The starting design was a 93-residue helical minibinder, modelled with its first two helices lying along the C-terminal helix of the ribosome-associated translation inhibitor RaiA from the Bacteroidota/Chlorobiota group.

Target sequence: MNITIQGTNLELTPELRAFVEEKLQDTLPAFGKMNLDPVRFAIELERTSNHHRKDEMLYRAEANVSVPGRLIRVEETSPDLQQAIVKMKETLFREVRTWREKQIDRKRQGAREAKALFNNREEE

Starting binder: DRYERRFLREIYDVKYEIIDAFFEIARRFRRAYRRNNRRRMREYLRVAGRLLALLESLFDDYDDPELNSIKNQYGSELERVYRRLERLVRRAQ

A model of the two together, with the target as the first chain:
């Protein structure tokens, strides 16, 4: 599993890195039996101020996941960093499943388009 | 587990749709060949090539023993058919 993690305005402790990696491993079932060799996970964690509440911190967890033919980007925020990471993981899981379904639909459409090209002709 | 079984069945269905389309194209190529229709021969060869590429991309995306058995059963046969069609187009030039 090819993972990179970056932090902005926060410290990436070994414990935090391990937590992120654990949550990304929780997304692997969404890939099913796909070959994961080309898949790359780029994670960004950021601490920032809440625009609506000056004394409150917001954490942003972003995943950019490179898959064949696409970059899947998800982003979640929370006043609690671990919660932001968990929400990011849950959203990523759903987006990977959606991407897989679309990938299969495109291949099916390709086969049907080839057949339709010849079905519309009075051929020989 | 239920989700994955259903998804694998869809992959199987798509693979068979591609294979079916490929053999239909090969049949149409043979009719064009008998009628010495070079333009249709080249057109059918291009479509057959696209279908093979589509099938190969599906195999490359999944590393699964059941899916690999389909690859082994049809992969070399379809390639042999394609190369024969390709040779016939070149000789008809």

All structures and binding outcomes here were predicted by computer, and none was measured.

The target helix was rich in positive charge. At one end, binder Tyr3 and Phe7 rested against target Arg97, Arg100 and Ile104. Midway, binder Glu17 paired with target Arg108 and Arg112, and at the far end several binder side chains gathered around target Phe118. Binder residues 61 to 64 met a separate target loop, Lys33 to Asn35. Each step was built on, and compared with, the best design so far, called the parent.

Introducing Y3R and R31K gave a decline in predicted binding, and the parent was kept. Binder Tyr3 had hydrogen-bonded to target Glu101; arginine lost that bond and brought a like charge close to target Arg97. Binder position 31 only grazed the target's tail with either side chain, so Y3R was the likelier cause.

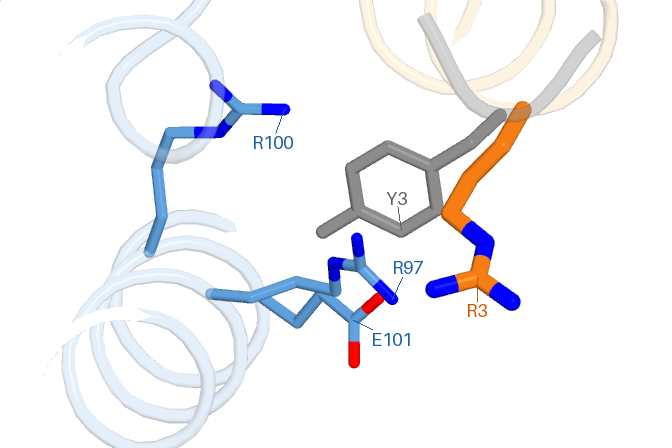
Y3R beside target Arg97, Arg100 and Glu101, with the old side chain gray, the new one orange and target residues blue. Here and below, any dashes link polar atoms that lie close in one sampled model; the description keeps to bonds found in a majority of the models.

The thing to know about R28M with A32V is that the pair left the modelled interaction about the same, and neither was retained. Binder Met28 still touched target Phe118 but lacked arginine's hydrogen bond to its backbone, which suggested the bond was dispensable. Binder Val32 found no steady partner.

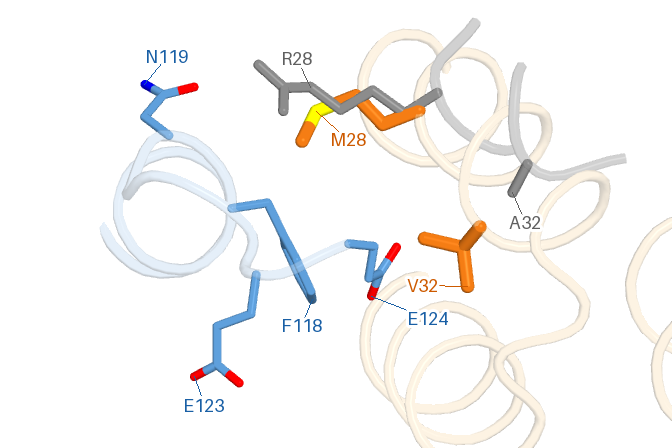
R28M and A32V with target Phe118, Asn119, Glu123 and Glu124.

Carrying D64I, the binder was predicted to attach about as firmly, so the parent stood. Isoleucine gave up aspartate's salt bridge to target Lys33 while still lying against that residue. Exposed ion pairs compete with water and often contribute little, as may have happened here.

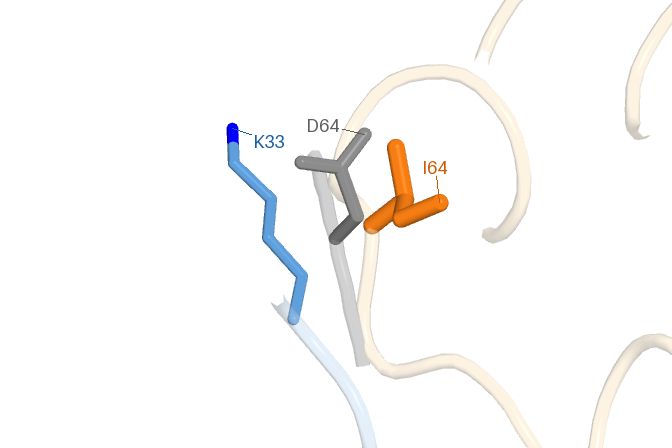
D64I next to target Lys33.

In this binder, R28N with N68L did not appreciably alter computed binding, and both were dropped. Like methionine, binder Asn28 stayed against target Phe118 without the backbone hydrogen bond. Position 68, on the binder's third helix, had no stable target contact before or after.

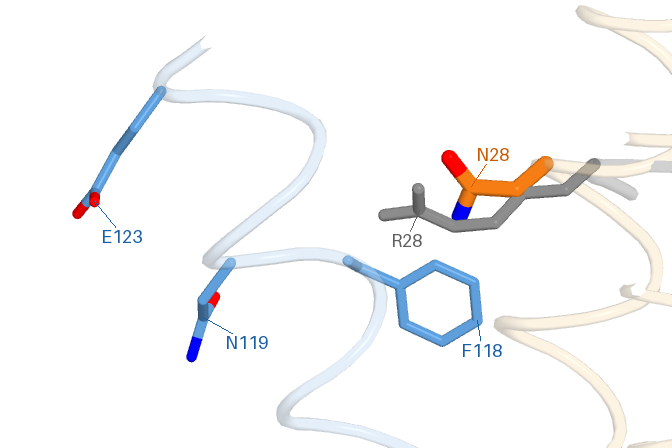
R28N with target Phe118, Asn119 and Glu123.

With L54D, the binder was expected to bind more tightly, and this design became the parent. Leucine on the second helix had touched target Lys107 and Gly110; aspartate kept only the lysine contact. Binder Asp61 lost its salt bridge to that lysine, while binder Ala21 gained contact with target Ala111. A negative charge plausibly suited this basic stretch, although Asp54 showed no salt bridge of its own.

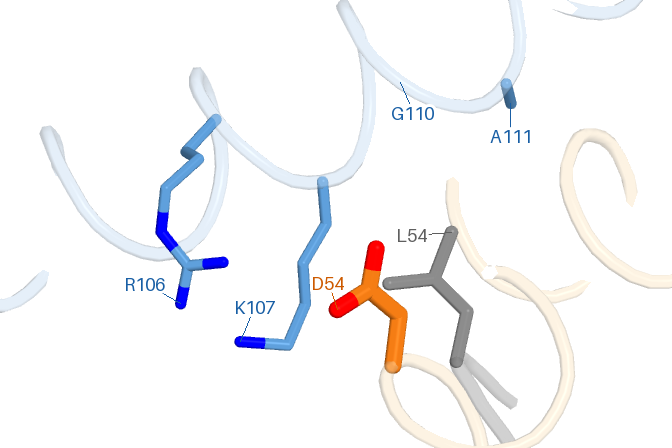
L54D among target Arg106, Lys107, Gly110 and Ala111.

Introducing D61E produced no real shift in predicted binding, and aspartate stayed. Both residues, at the end of the binder's second helix, bonded backbone to backbone with target Asn35, an interaction that need not depend on side-chain length.

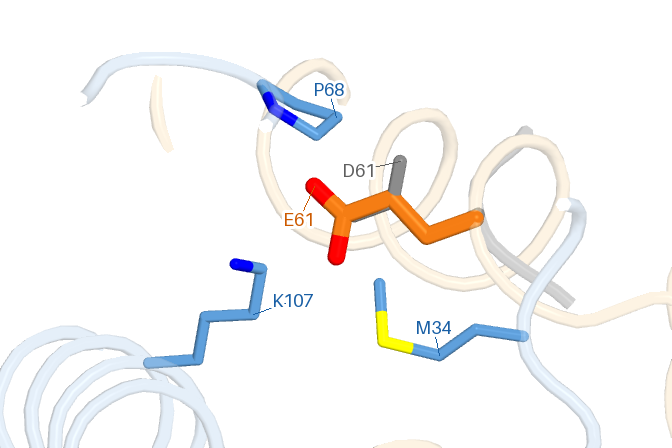
D61E with target Met34, Pro68 and Lys107.

The main point about F7L with D54L is that together they greatly weakened the modelled interaction, and were discarded. Binder Phe7 had spanned target Arg100, Glu101 and Ile104, whereas leucine reached only Ile104, and nearby binder Tyr3 and Glu4 lost hydrogen bonds. The broad ring probably helped seat this end of the helix, but D54L also undid the earlier gain, so the two costs could not be separated.

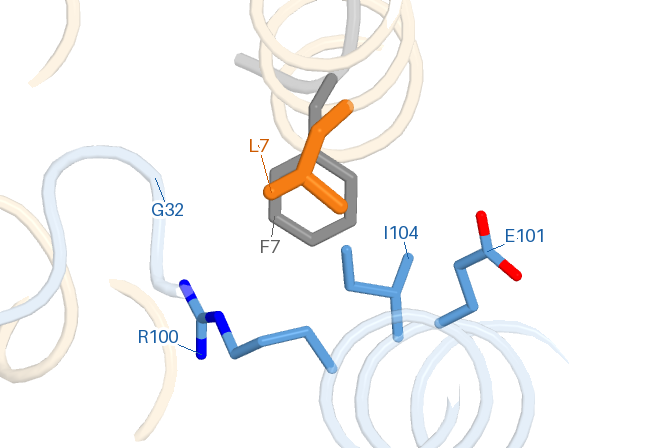
F7L with target Gly32, Arg100, Glu101 and Ile104.

Carrying Y3H and L51F, the binder was predicted to attach far less firmly, and the parent remained. Binder His3 kept contact with target Arg97 but lost the hydrogen bond to Glu101. Binder Leu51 had fitted against target Ala111 and Ala114, and phenylalanine extended to Gly110 as well. Such small residues let helices approach closely, so added bulk, the missing bond or both could have been responsible.

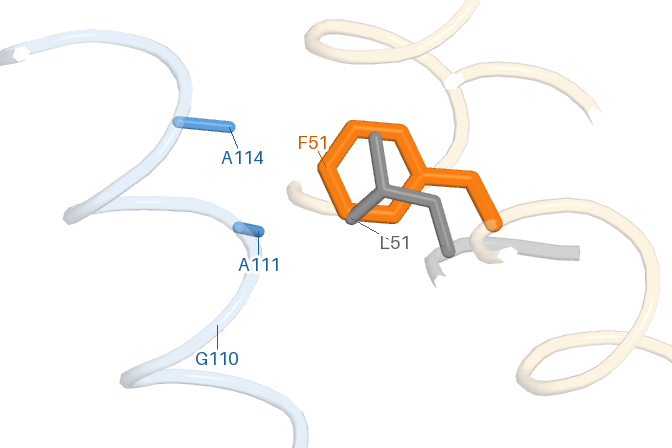
L51F facing target Gly110, Ala111 and Ala114.

In this binder, D20R with D54L reduced computed binding, and neither was kept. Binder Asp20 had formed a salt bridge with target Lys115, while arginine made no lasting contact. Binder Leu54 returned to target Lys107 and Gly110. Both replacements removed negative charge opposite a basic helix, though the reversal at 54 might alone have explained the decline.

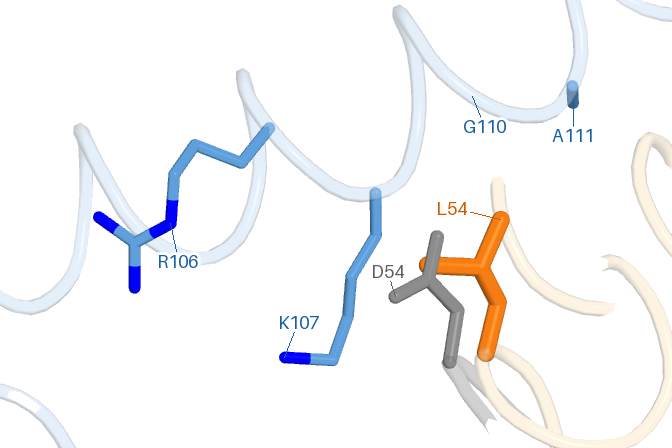
D54L among target Arg106, Lys107, Gly110 and Ala111.

With D63T, the binder was expected to bind more tightly, and the replacement was carried forward. In the parent's loop, Asp63 had only brushed target Lys33; threonine settled against target Asn35. Binder Asp60 gained a backbone hydrogen bond to that asparagine, and binder Tyr62 and Leu58 reached target Lys33 and Ile104, respectively. The whole segment appeared to sit more snugly.

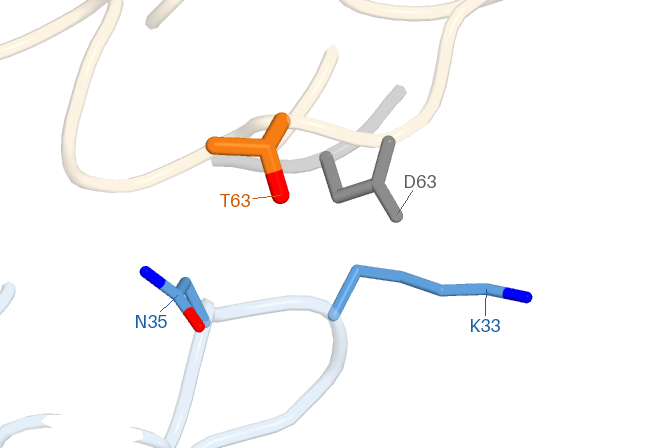
D63T with target Lys33 and Asn35.

Introducing I11L and I25V brought an improvement in predicted binding, and both entered the parent. On the first helix, Leu11 drew back from target Ile104, while Val25 preserved the contact with target Phe118. Elsewhere, a salt bridge to target Arg108 passed from binder Glu10 to Glu17, and binder Tyr44 gained a hydrogen bond to target Glu124. The replaced residues' own contacts did not explain the gain.

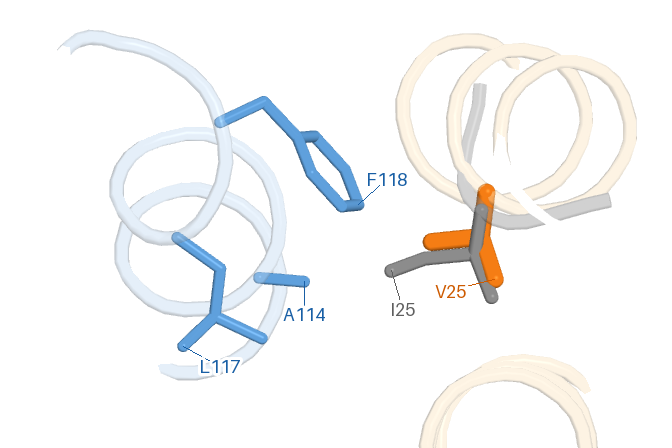
I25V with target Ala114, Leu117 and Phe118.

What mattered about L58D with D64P was that they sharply weakened the modelled interaction, leaving the parent in place. Binder Leu58 had leaned on target Lys107, but aspartate held no steady contact, so acid near this lysine was apparently no general recipe. Binder Pro64 touched target Lys33 without the former salt bridge. Since D64I had tolerated losing that bridge, the missing leucine or proline's backbone constraint seemed more likely to blame.

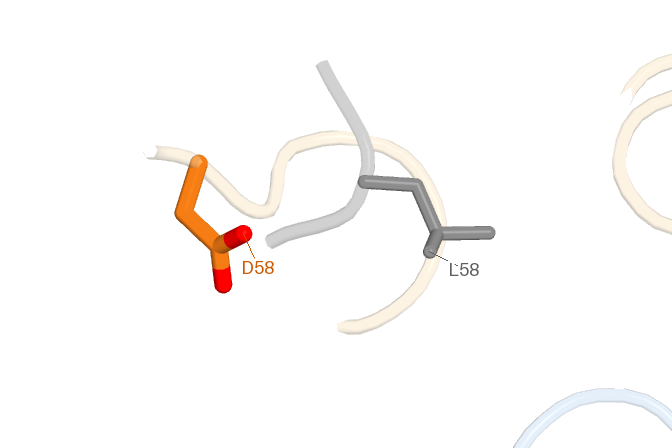
L58D, with the old binder laid onto the new pose and no target residue near enough to draw.

Carrying Y62H, the binder was predicted to attach much less firmly, and tyrosine was retained. From the binder's loop, Tyr62 had contacted target Lys33, Met34 and Arg100, hydrogen-bonding to the arginine. Histidine touched only target Asn35, and binder Glu4 and Leu8 lost contacts with the target loop. This single replacement suggested that the larger phenolic ring served as an anchor between the target's loop and helix.

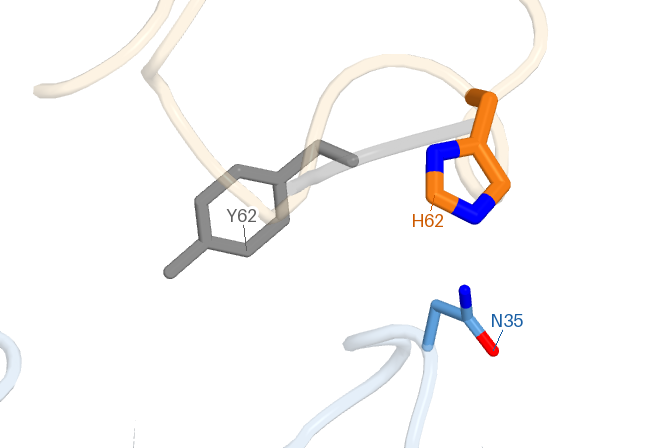
Y62H beside target Asn35, with the old binder laid onto the new pose.

In this binder, A32Y did not noticeably alter computed binding and was set aside. Neither residue, late in the first helix, engaged the target steadily, so the added ring presumably had nothing to bury itself against.

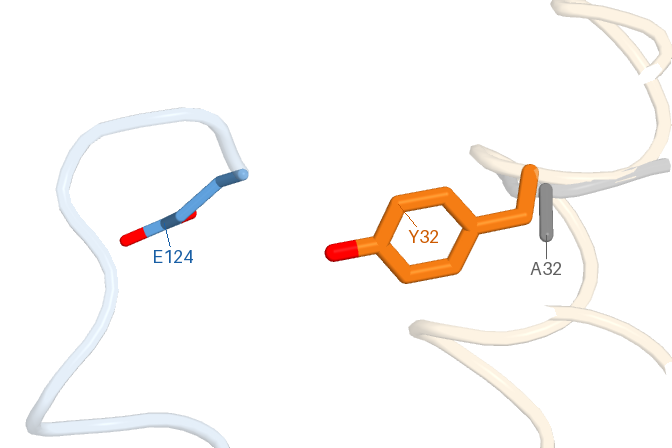
A32Y with target Glu124.

With E43H, the binder was expected to bind about as tightly, and the parent was unchanged. Glu43, on its second helix, had formed a salt bridge with target Arg121, whereas histidine merely skimmed target Phe118. This ion pair with the target's tail seemed to matter little, though a new one between binder Arg31 and target Glu122 may have compensated.

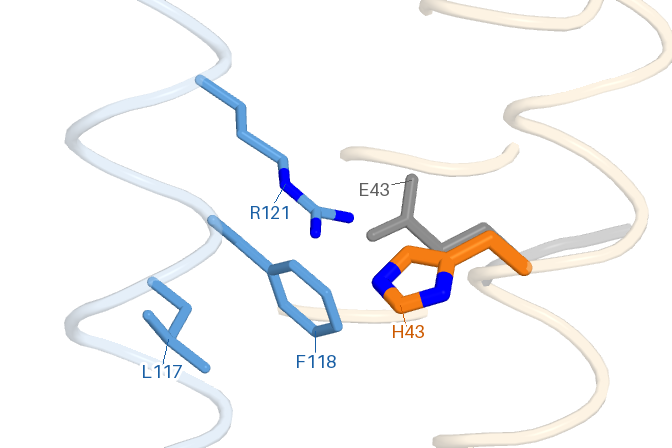
E43H with target Leu117, Phe118 and Arg121.

Introducing Y44H and E66D yielded essentially no shift in predicted binding, and neither was adopted. Binder His44 kept tyrosine's contact with target Phe118 but let go of Glu124, hydrogen bond included. Binder position 66 scarcely reached target Lys33 with either acid. Again, a polar link to the tail looked expendable.

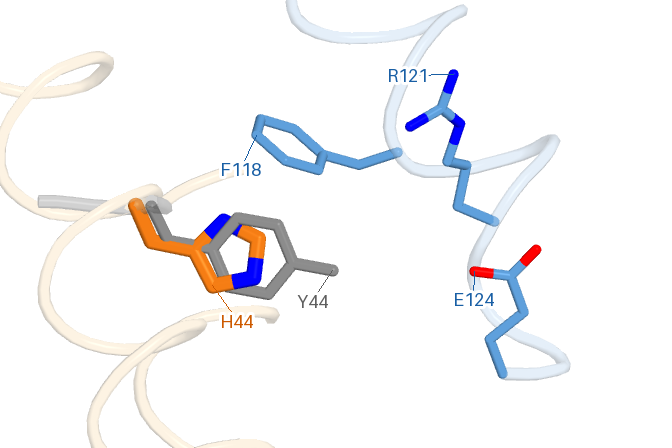
Y44H with target Phe118, Arg121 and Glu124.

The thing to note about E4D with D61E is that they severely weakened the modelled interaction, and were rejected. Binder Glu4 had hydrogen-bonded to the backbone of target Lys33 while pairing with Arg100; the shorter aspartate did neither. Binder Glu61 kept the backbone bond to target Asn35 but lost a hydrogen bond to Gln103. D61E alone had been neutral, albeit in an earlier parent, which pointed to lost reach at position 4.

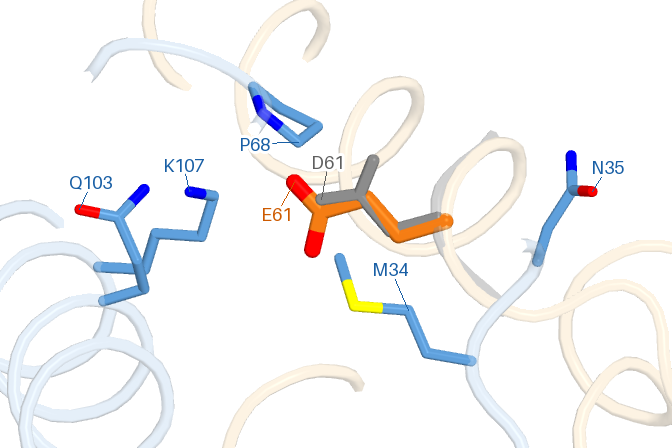
D61E with target Met34, Asn35, Gln103 and Lys107.

Carrying R28A, the binder was predicted to attach with about equal firmness, and arginine stayed. Even alanine maintained contact with target Phe118, although binder Asp20 lost its salt bridge to target Lys115. Together with the methionine and asparagine variants, this implied that binder position 28 needed neither length nor charge.

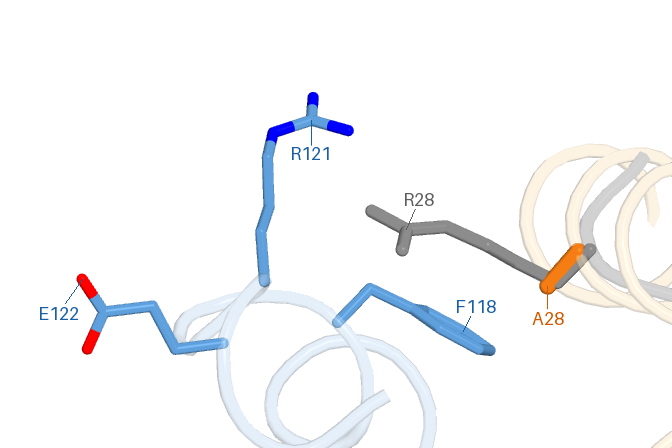
R28A with target Phe118, Arg121 and Glu122.

The best design overall carried I11L, I25V, L54D and D63T. It was predicted to bind far better than the starting design, and its interface was modelled with confidence.

Final binder: DRYERRFLRELYDVKYEIIDAFFEVARRFRRAYRRNNRRRMREYLRVAGRLLADLESLFDDYTDPELNSIKNQYGSELERVYRRLERLVRRAQ

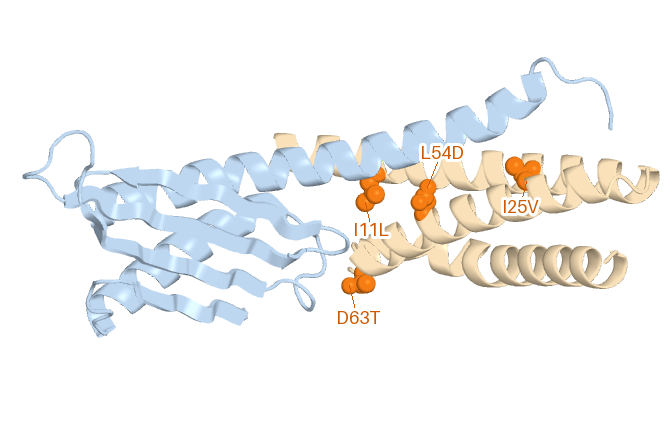
The final complex, with the target pale blue, the binder pale orange and the side chains that differ from the start as orange spheres.

Against this target, the predictions favored a binder that held both the Lys33 to Asn35 loop and the neighboring helix around Arg100. Tyrosine at binder position 62 had the most direct support as an anchor, and threonine did better than aspartate at 63. Paired replacements suggested, less certainly, that the binder needed glutamate's reach at 4, phenylalanine's breadth at 7, a hydrogen-bonding tyrosine at 3, and leucines at 51 and 58. Along the basic target helix, binder Asp54 was preferred to leucine, and binder Leu11 and Val25 were favored as a pair.

The changes to avoid, on the same predictions, were smaller side chains at binder positions 4, 7 and 62, and possibly arginine at 3 or 20, extra bulk at 51, acid at 58 and proline at 64. Binder positions 28, 32, 43 and 44, toward target Phe118 and the tail beyond it, tolerated the replacements tried but offered no predicted gain.